# Refining a nanobody against topology modulation protein

Target, topology modulation protein from Bacilli: MRKIILIGSGGSGKSTLARAMGKKLGYPVDHLDTLLWRPNWEAVSREEQRQIQHMLTSRDTWIIDGNYGGTLDLRIKAADTIIFLDLPRTICLYRALKRTWRYRKTGRPDMAADCPEKLSFDFLKWIWRFPIDKRPSILSTLKATSDKQIIHLTSRRAVKQFLQSLPEA

Starting nanobody, numbered sequentially: QVQLQESGGGLVQSGGSLRLSCAASRNISDFNLMGWYRQAPGNQRELVASILQSGLEVYVDSVKGRFTISRDIAENTVYLQMNSLNPEDTAVYYCKGLRTVLYRPYLYWGKGTQVTVSS

Here is the predicted structure of the unmutated complex.
């Protein structure tokens, strides 16, 4: 595996797994959900999104974490390995809320004016609706993909065992 | 509050060079993406170049090979080196920063710096 995408709900631990894999394999890691959170919220222009993904996927080795459906087909085409973190929505929601709680508890001086103190309702709703709105189409796409390595992880234990199985770089 | 301040604009002859600077009021390693946009009169603001938190550089086709984006984390500054300038590069250049905290993105723009390229 050399060109790896990670997909899954918010709160599934994609970013954590991506970073751990990048460290073990010696591959660059990029987190697209921080740039491409929603199709209709354009912090990054369509042209910029396209150029970013072109440059990211043109490298010899890479790990990209992100679900953004408007361009997911481009990443799947470029990847040799697809990892689906398919954890239950209750676990994903709990982990997202726990992260918000830890972030507030550790408090940083630069957070007072321009940092969120809580997750948006839209994001929590997105997590809860992921098994309805996103998961069926993801599973259909993975089933139709015959030329890629598919790694379907359904529990935190499975994620840990998978990570431990990877060679050190 | 995050503030971005551009500098280095001015008047230059065709074929010349300029270096734009964008000084940030916070550690630029905290930004998921920083970059440069430009707006000529009567046009919409358009992407010029971006640099991701990972260091990956992105350029639009019209500036590839002529412009270079870079950053100096110690100085909290992002640069745009503009070489082989032509009159079509004339625009107000804006610095952009994107910072995502707890799954919520925050977008910051500078005030802009004028670049004018004469024939």
């Amino acid at each position: 595996m050399r060109k790896i995408i990670l997909i899954g709900s918010g709160g599934s631990g994609k970013s954590t797994l991506a970073r751990a894999m990048g460290k073990k394999l010696g591959y660059p890691v990029d987190h697209l959900d921080t740039l491409l959170w929603r199709p209709n919220w354009e912090a990054v222009s369509r042209e910029e999104q396209r150029q970013i993904q072109h440059m990211l996927t043109s490298r010899d080795t890479w790990i990209i974490d992100g679900n953004y459906g408007g361009t997911l087909d481009l990443r799947i085409k470029a990847a040799d390995t697809i990892i689906f973190l398919d954890l239950p929505r209750t676990i994903c929601l709990y982990r997202a809320l726990k992260r918000t709680w830890r972030y507030r508890k550790t408090g940083r001086p630069d957070m007072a004016a321009d940092c969120p103190e809580k997750l948006s309702f839209d994001f929590l709703k997105w997590i809860w609706r992921f098994p309805i709105d996103k998961r069926p189409s993801i599973l259909s796409t993975l089933k139709a993909t015959s030329d890629k390595q598919i790694i379907h992880l359904t529990s935190r234990r499975a994620v840990k065992q998978f990570l431990q199985s990877l060679p050190e770089a | 509050q995050v503030q971005l301040q551009e500098s280095g604009g001015g008047l230059v002859q065709s074929g010349g060079s300029l270096r734009l600077s964008c000084a940030a009021s916070r550690n630029i390693s905290d930004f998921n993406l920083m970059g440069w946009y430009r707006q000529a009169p009567g046009n919409q603001r358009e992407l010029v170049a971006s640099i991701l938190q990972s260091g990956l550089e992105v350029y639009v086709d019209s500036v590839k090979g002529r412009f270079t984006i870079s950053r100096d984390i110690a100085e909290n500054t992002v640069y745009l080196q503009m070489n082989s300038l032509n009159p079509e590069d004339t625009a107000v250049y804006y610095c952009k920063g994107l910072r995502t905290v707890l799954y919520r993105p925050y977008l910051y723009w500078g005030k802009g710096t004028q670049v004018t390229v004469s024939s």

All structures and binding outcomes here are computed predictions, with no measurements behind them.

## Step 1: L56V+L102P

The binder's L56, in CDR2, lay against target M55 and L56, while its L102, in CDR3, touched target T100 and Y103. The variant's predicted hold on the target was about unchanged, so the starting design remained the reference.

Valine kept only target L56, which binder L52 now also reached. Proline met target R99, Y103 and E117, and binder N32 lost its hydrogen bond to target T34. Gains and losses may have cancelled.

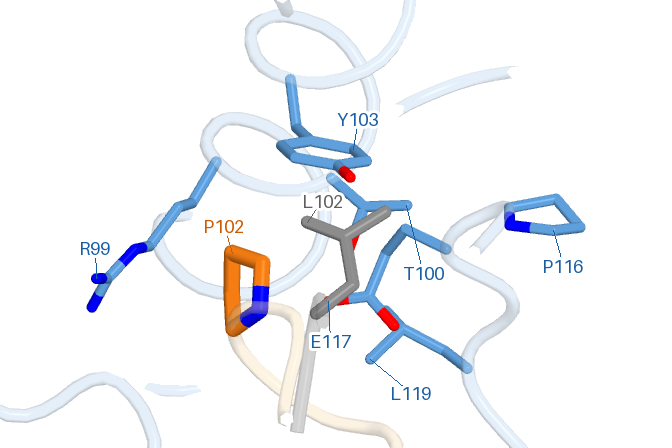
L102P near target R99, Y103 and E117, with the old side chain gray, the new one orange and target residues blue. Dashes in these pictures mark polar contacts in a single prediction; a bond that most other predictions lack is treated as absent in the text.

## Step 2: L33R+R104L

In CDR1, L33 rested on target L35 and E48; in CDR3, R104 grazed target P116, K118 and S120. Under these swaps, predicted binding was far worse.

No reliable pose emerged. Burying arginine's charge beside target L35 may have been costly, though neither swap was tested alone.

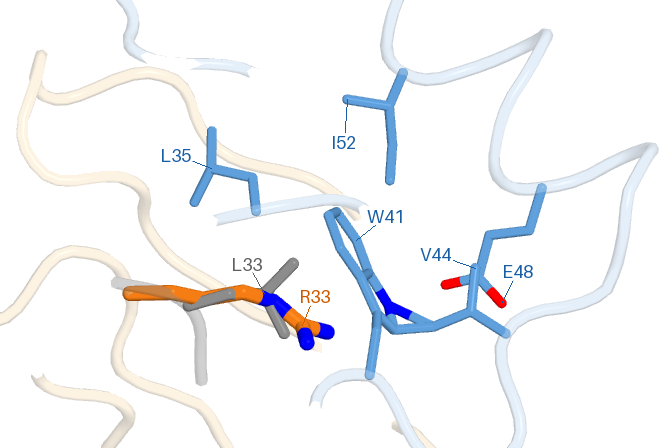
L33R beside target L35, V44 and E48.

## Step 3: V101S+P105I

Within CDR3, V101 contacted target Y103 and C115, and P105 brushed target W37. In silico, the variant's affinity declined sharply relative to the reference.

The binder could not be placed with confidence. Losing valine's nonpolar surface or proline's backbone restraint might have unsettled the loop.

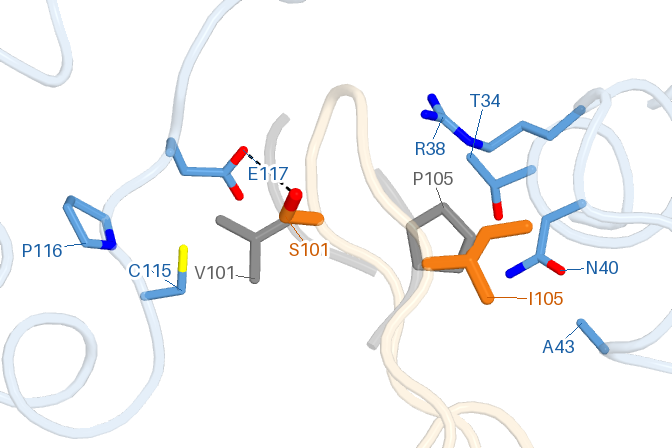
V101S+P105I with target T34, C115 and P116.

## Step 4: L102G+Y103G

Binder L102 touched target T100 and Y103. The binder's own Y103 hydrogen-bonded to target R99 and nestled against R99, L119 and F123. In short, the prediction was far worse.

The binding geometry became uncertain, plausibly because the glycines removed two large side chains and loosened CDR3.

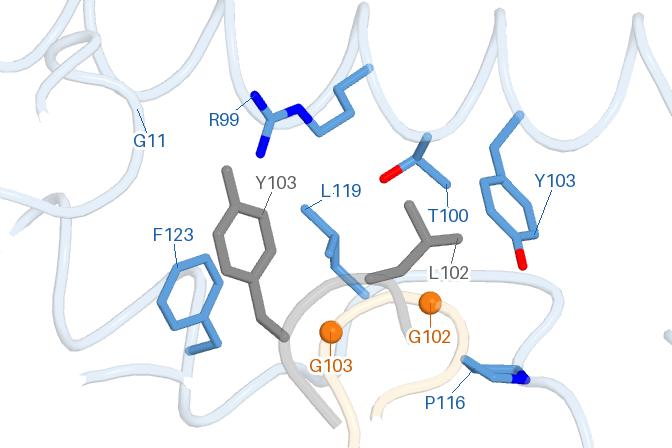
L102G+Y103G laid onto the reference pose, near target R99, Y103 and F123.

## Step 5: L52R+R99L

CDR2's L52 leaned on target I52, while CDR3's R99 skimmed target Y103, D110, D114 and C115. In this variant, the binder's modelled hold was much weaker.

There was no dependable pose to inspect. One possibility is that arginine suited the hydrophobic helix face around target I52 poorly.

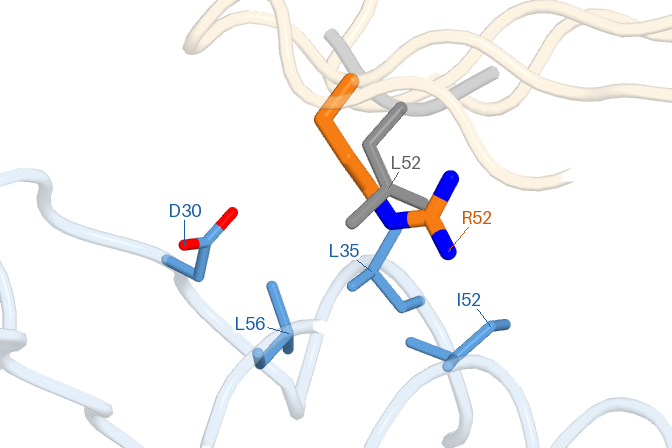
L52R among target L35, I52 and L56.

## Step 6: Y103F+R104S

Binder Y103 gave target R99 a hydrogen bond and lay against R99, L119 and F123; binder R104 made only glancing contacts. Under these swaps, predicted binding was essentially unaffected, and the reference stood.

Phenylalanine lost target R99 but kept L119 and F123, while serine grazed target K118. This suggested that the ring mattered more than its hydroxyl.

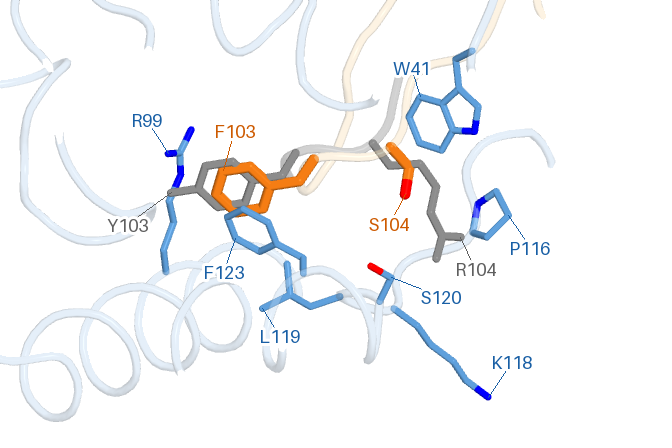
Y103F+R104S near target R99, K118, L119 and F123.

## Step 7: R26H+V58H

CDR1's R26 scarcely reached target D110, whereas CDR2's V58 sat against target Q51, I52 and M55. Computed affinity fell far below that of the reference.

No convincing complex resulted. The larger, more polar histidine may have fitted valine's site badly, but losing arginine near an aspartate could also have contributed.

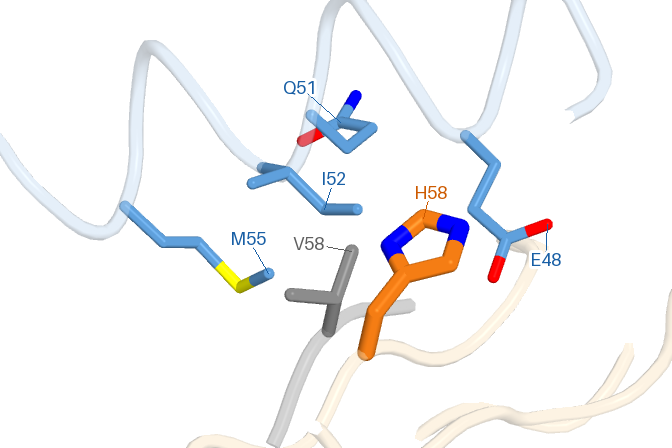
V58H facing target Q51, I52 and M55.

## Step 8: Y103G+R104Q

Binder Y103 engaged target R99, L119 and F123, with binder R104 at the fringe near target K118. The predicted verdict, briefly, was much worse.

The pose was unresolved. Both variants with glycine at binder position 103 had fared badly while the phenylalanine variant held level, pointing to a need for the ring.

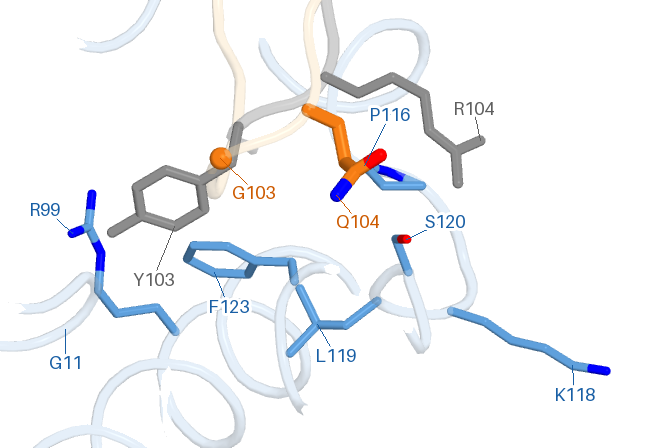
Y103G+R104Q with target R99, L119 and F123.

## Step 9: L56V+R104S

Binder L56 contacted target M55 and L56, and binder R104 lightly touched target P116, K118 and S120. The variant's predicted hold was stronger, and it became the reference.

Valine kept target L56, binder L52 gained contact with that same residue, and serine settled against target P116. Smaller side chains may have allowed a closer fit. Each swap had appeared earlier in a neutral pair, so neither earned the credit alone.

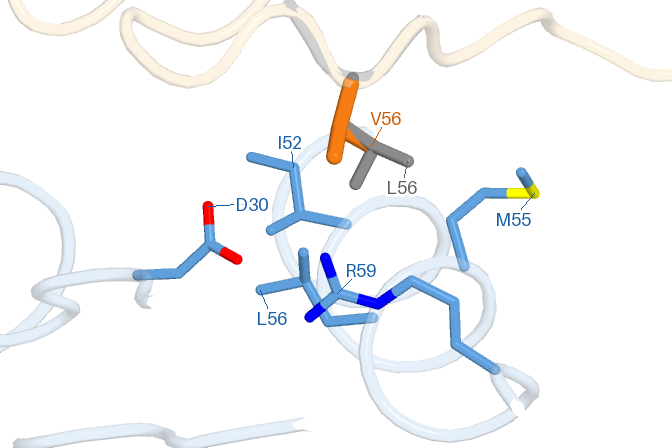
L56V beside target I52, M55 and L56.

## Step 10: K96R+Y106F

In CDR3, K96 formed a salt bridge with target E48 and a hydrogen bond to the target's A43 backbone. Binder Y106 lay against target D114 and P116, hydrogen-bonding to the D114 backbone. Under these swaps, modelled binding was better, and both were carried into the new reference.

Arginine preserved lysine's interactions, and phenylalanine kept the packing without the hydrogen bond. Binder L33 traded target E48 for V44 and I52, while binder N32 stopped packing against target T34 and binder R99 lost a salt bridge to target D110. Better hydrophobic seating may have outweighed those losses.

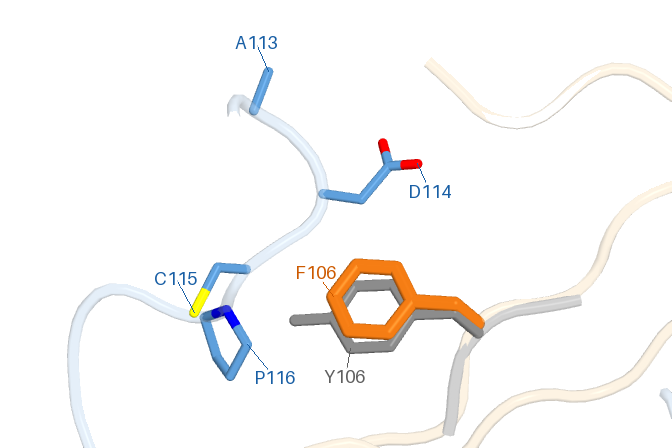
Y106F against target D114, C115 and P116.

## Step 11: V56L+F106Y

These swaps restored two starting residues where binder V56 touched target L56 and binder F106 touched target D114 and P116. In silico, affinity declined relative to the reference.

Leucine regained target M55, and tyrosine met target C115 and P116, hydrogen-bonding to the latter's backbone. Binder V101 gained target C115, but binder L102 and S104 both lost target P116. Poorer packing around that proline may have contributed.

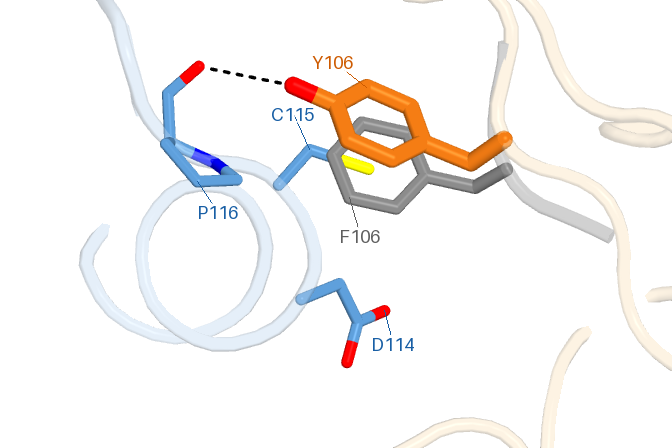
F106Y alongside target D114, C115 and P116.

## Step 12: N32Y+Y103I

CDR1's N32 hydrogen-bonded to target T34, and binder Y103 engaged target R99, L119 and F123. In a word, the prediction was worse.

The new tyrosine reached target H31 and L35, bonding to the H31 backbone. Isoleucine touched target W37 and F123 but missed R99 and L119. Despite gains elsewhere, binder R26 and T100 lost hydrogen bonds to the target backbone, suggesting that the altered shapes disturbed the wider fit.

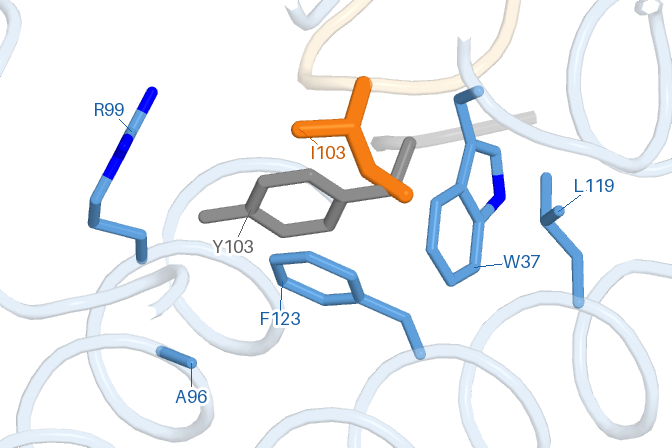
Y103I among target W37, R99, L119 and F123.

## Step 13: L52I+L98F

Binder L52 rested on target I52 and L56, and CDR3's L98 on target L35. In this variant, the binder's expected hold was weaker.

Isoleucine kept the same partners and phenylalanine added target A43, while binder L33 lost target I52. Crowding was possible, but these contacts did not clearly explain the decline.

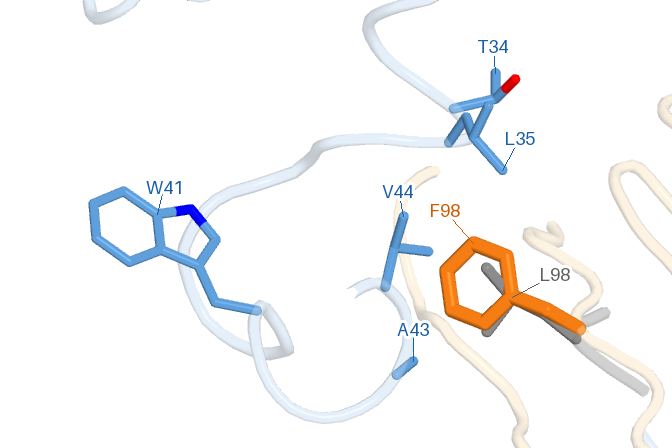
L98F near target L35, A43 and V44.

## Step 14: Y59Q+L102E

CDR2's Y59 just brushed target Q51, while binder L102 sat among target R99, T100, Y103 and P116. Under these swaps, computed binding was worse.

Glutamine made no lasting contact. Glutamate formed a salt bridge with target R99 but gave up leucine's other partners. Binder R26 also lost its salt bridge to target D110, and binder Y103 and S104 slipped off target L119 and P116, respectively. The new charge pair probably could not repay the lost packing.

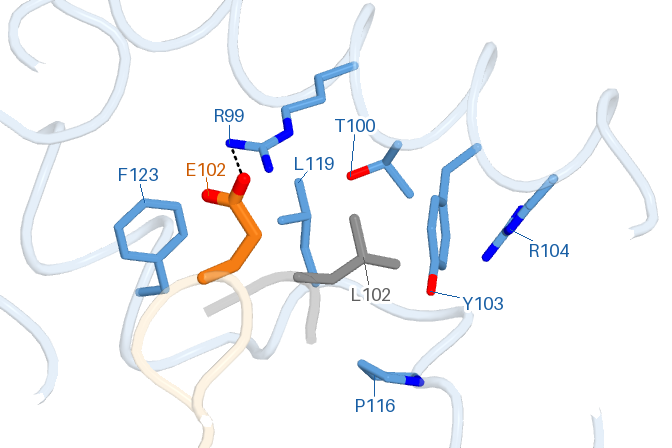
L102E with target R99, T100, Y103 and P116.

## Step 15: N32D+R96K

Binder N32 hydrogen-bonded to target T34, and binder R96 engaged target E48 and the A43 backbone. Predicted affinity dropped below that of the reference.

Both replacements kept those interactions, but binder L33 lost target V44 and I52, the contacts gained in step 10. Arginine may therefore have helped position L33, although aspartate's added charge could also have been responsible for the drop.

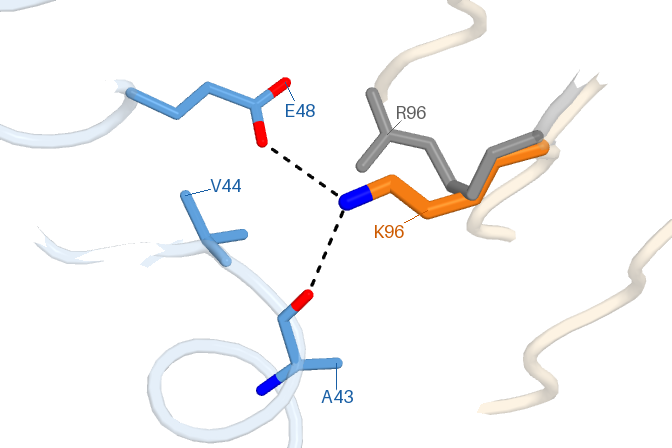
R96K beside target A43, V44 and E48.

## What the predictions favored

The best design came from step 10 and carried L56V+K96R+R104S+Y106F. Its predicted binding was far better than the starting design's, with moderate confidence in the modelled interface.

Final nanobody: QVQLQESGGGLVQSGGSLRLSCAASRNISDFNLMGWYRQAPGNQRELVASILQSGVEVYVDSVKGRFTISRDIAENTVYLQMNSLNPEDTAVYYCRGLRTVLYSPFLYWGKGTQVTVSS

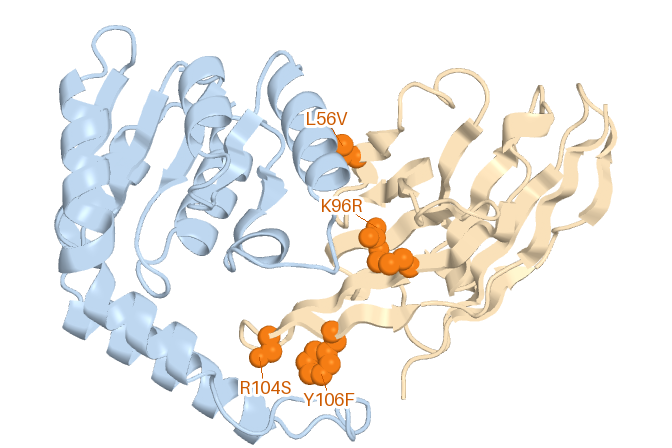
The final complex, with the target pale blue, the binder pale orange and side chains that differ from the start as orange spheres.

The predictions favored aliphatic side chains at binder positions 33, 52, 56, 58 and 98, covering the target's hydrophobic surface around L35, I52, M55 and L56. Target E48 took a positive partner at binder position 96, arginine in the best design, plus hydrogen bonds from binder Y37 and S50. Binder N32 and T100 supplied hydrogen bonds to target T34.

Along CDR3, the models preferred nonpolar V101 and L102 and an aromatic ring at 103 against target L119 and F123. A small serine at binder position 104 and phenylalanine at 106 sat well against target P116.

Because all swaps came in pairs, these individual preferences remained inferences. The predictions argued against charges at binder positions 33, 52 and 102, extra bulk at 58 or 98, and stripping CDR3 of its hydrophobic side chains.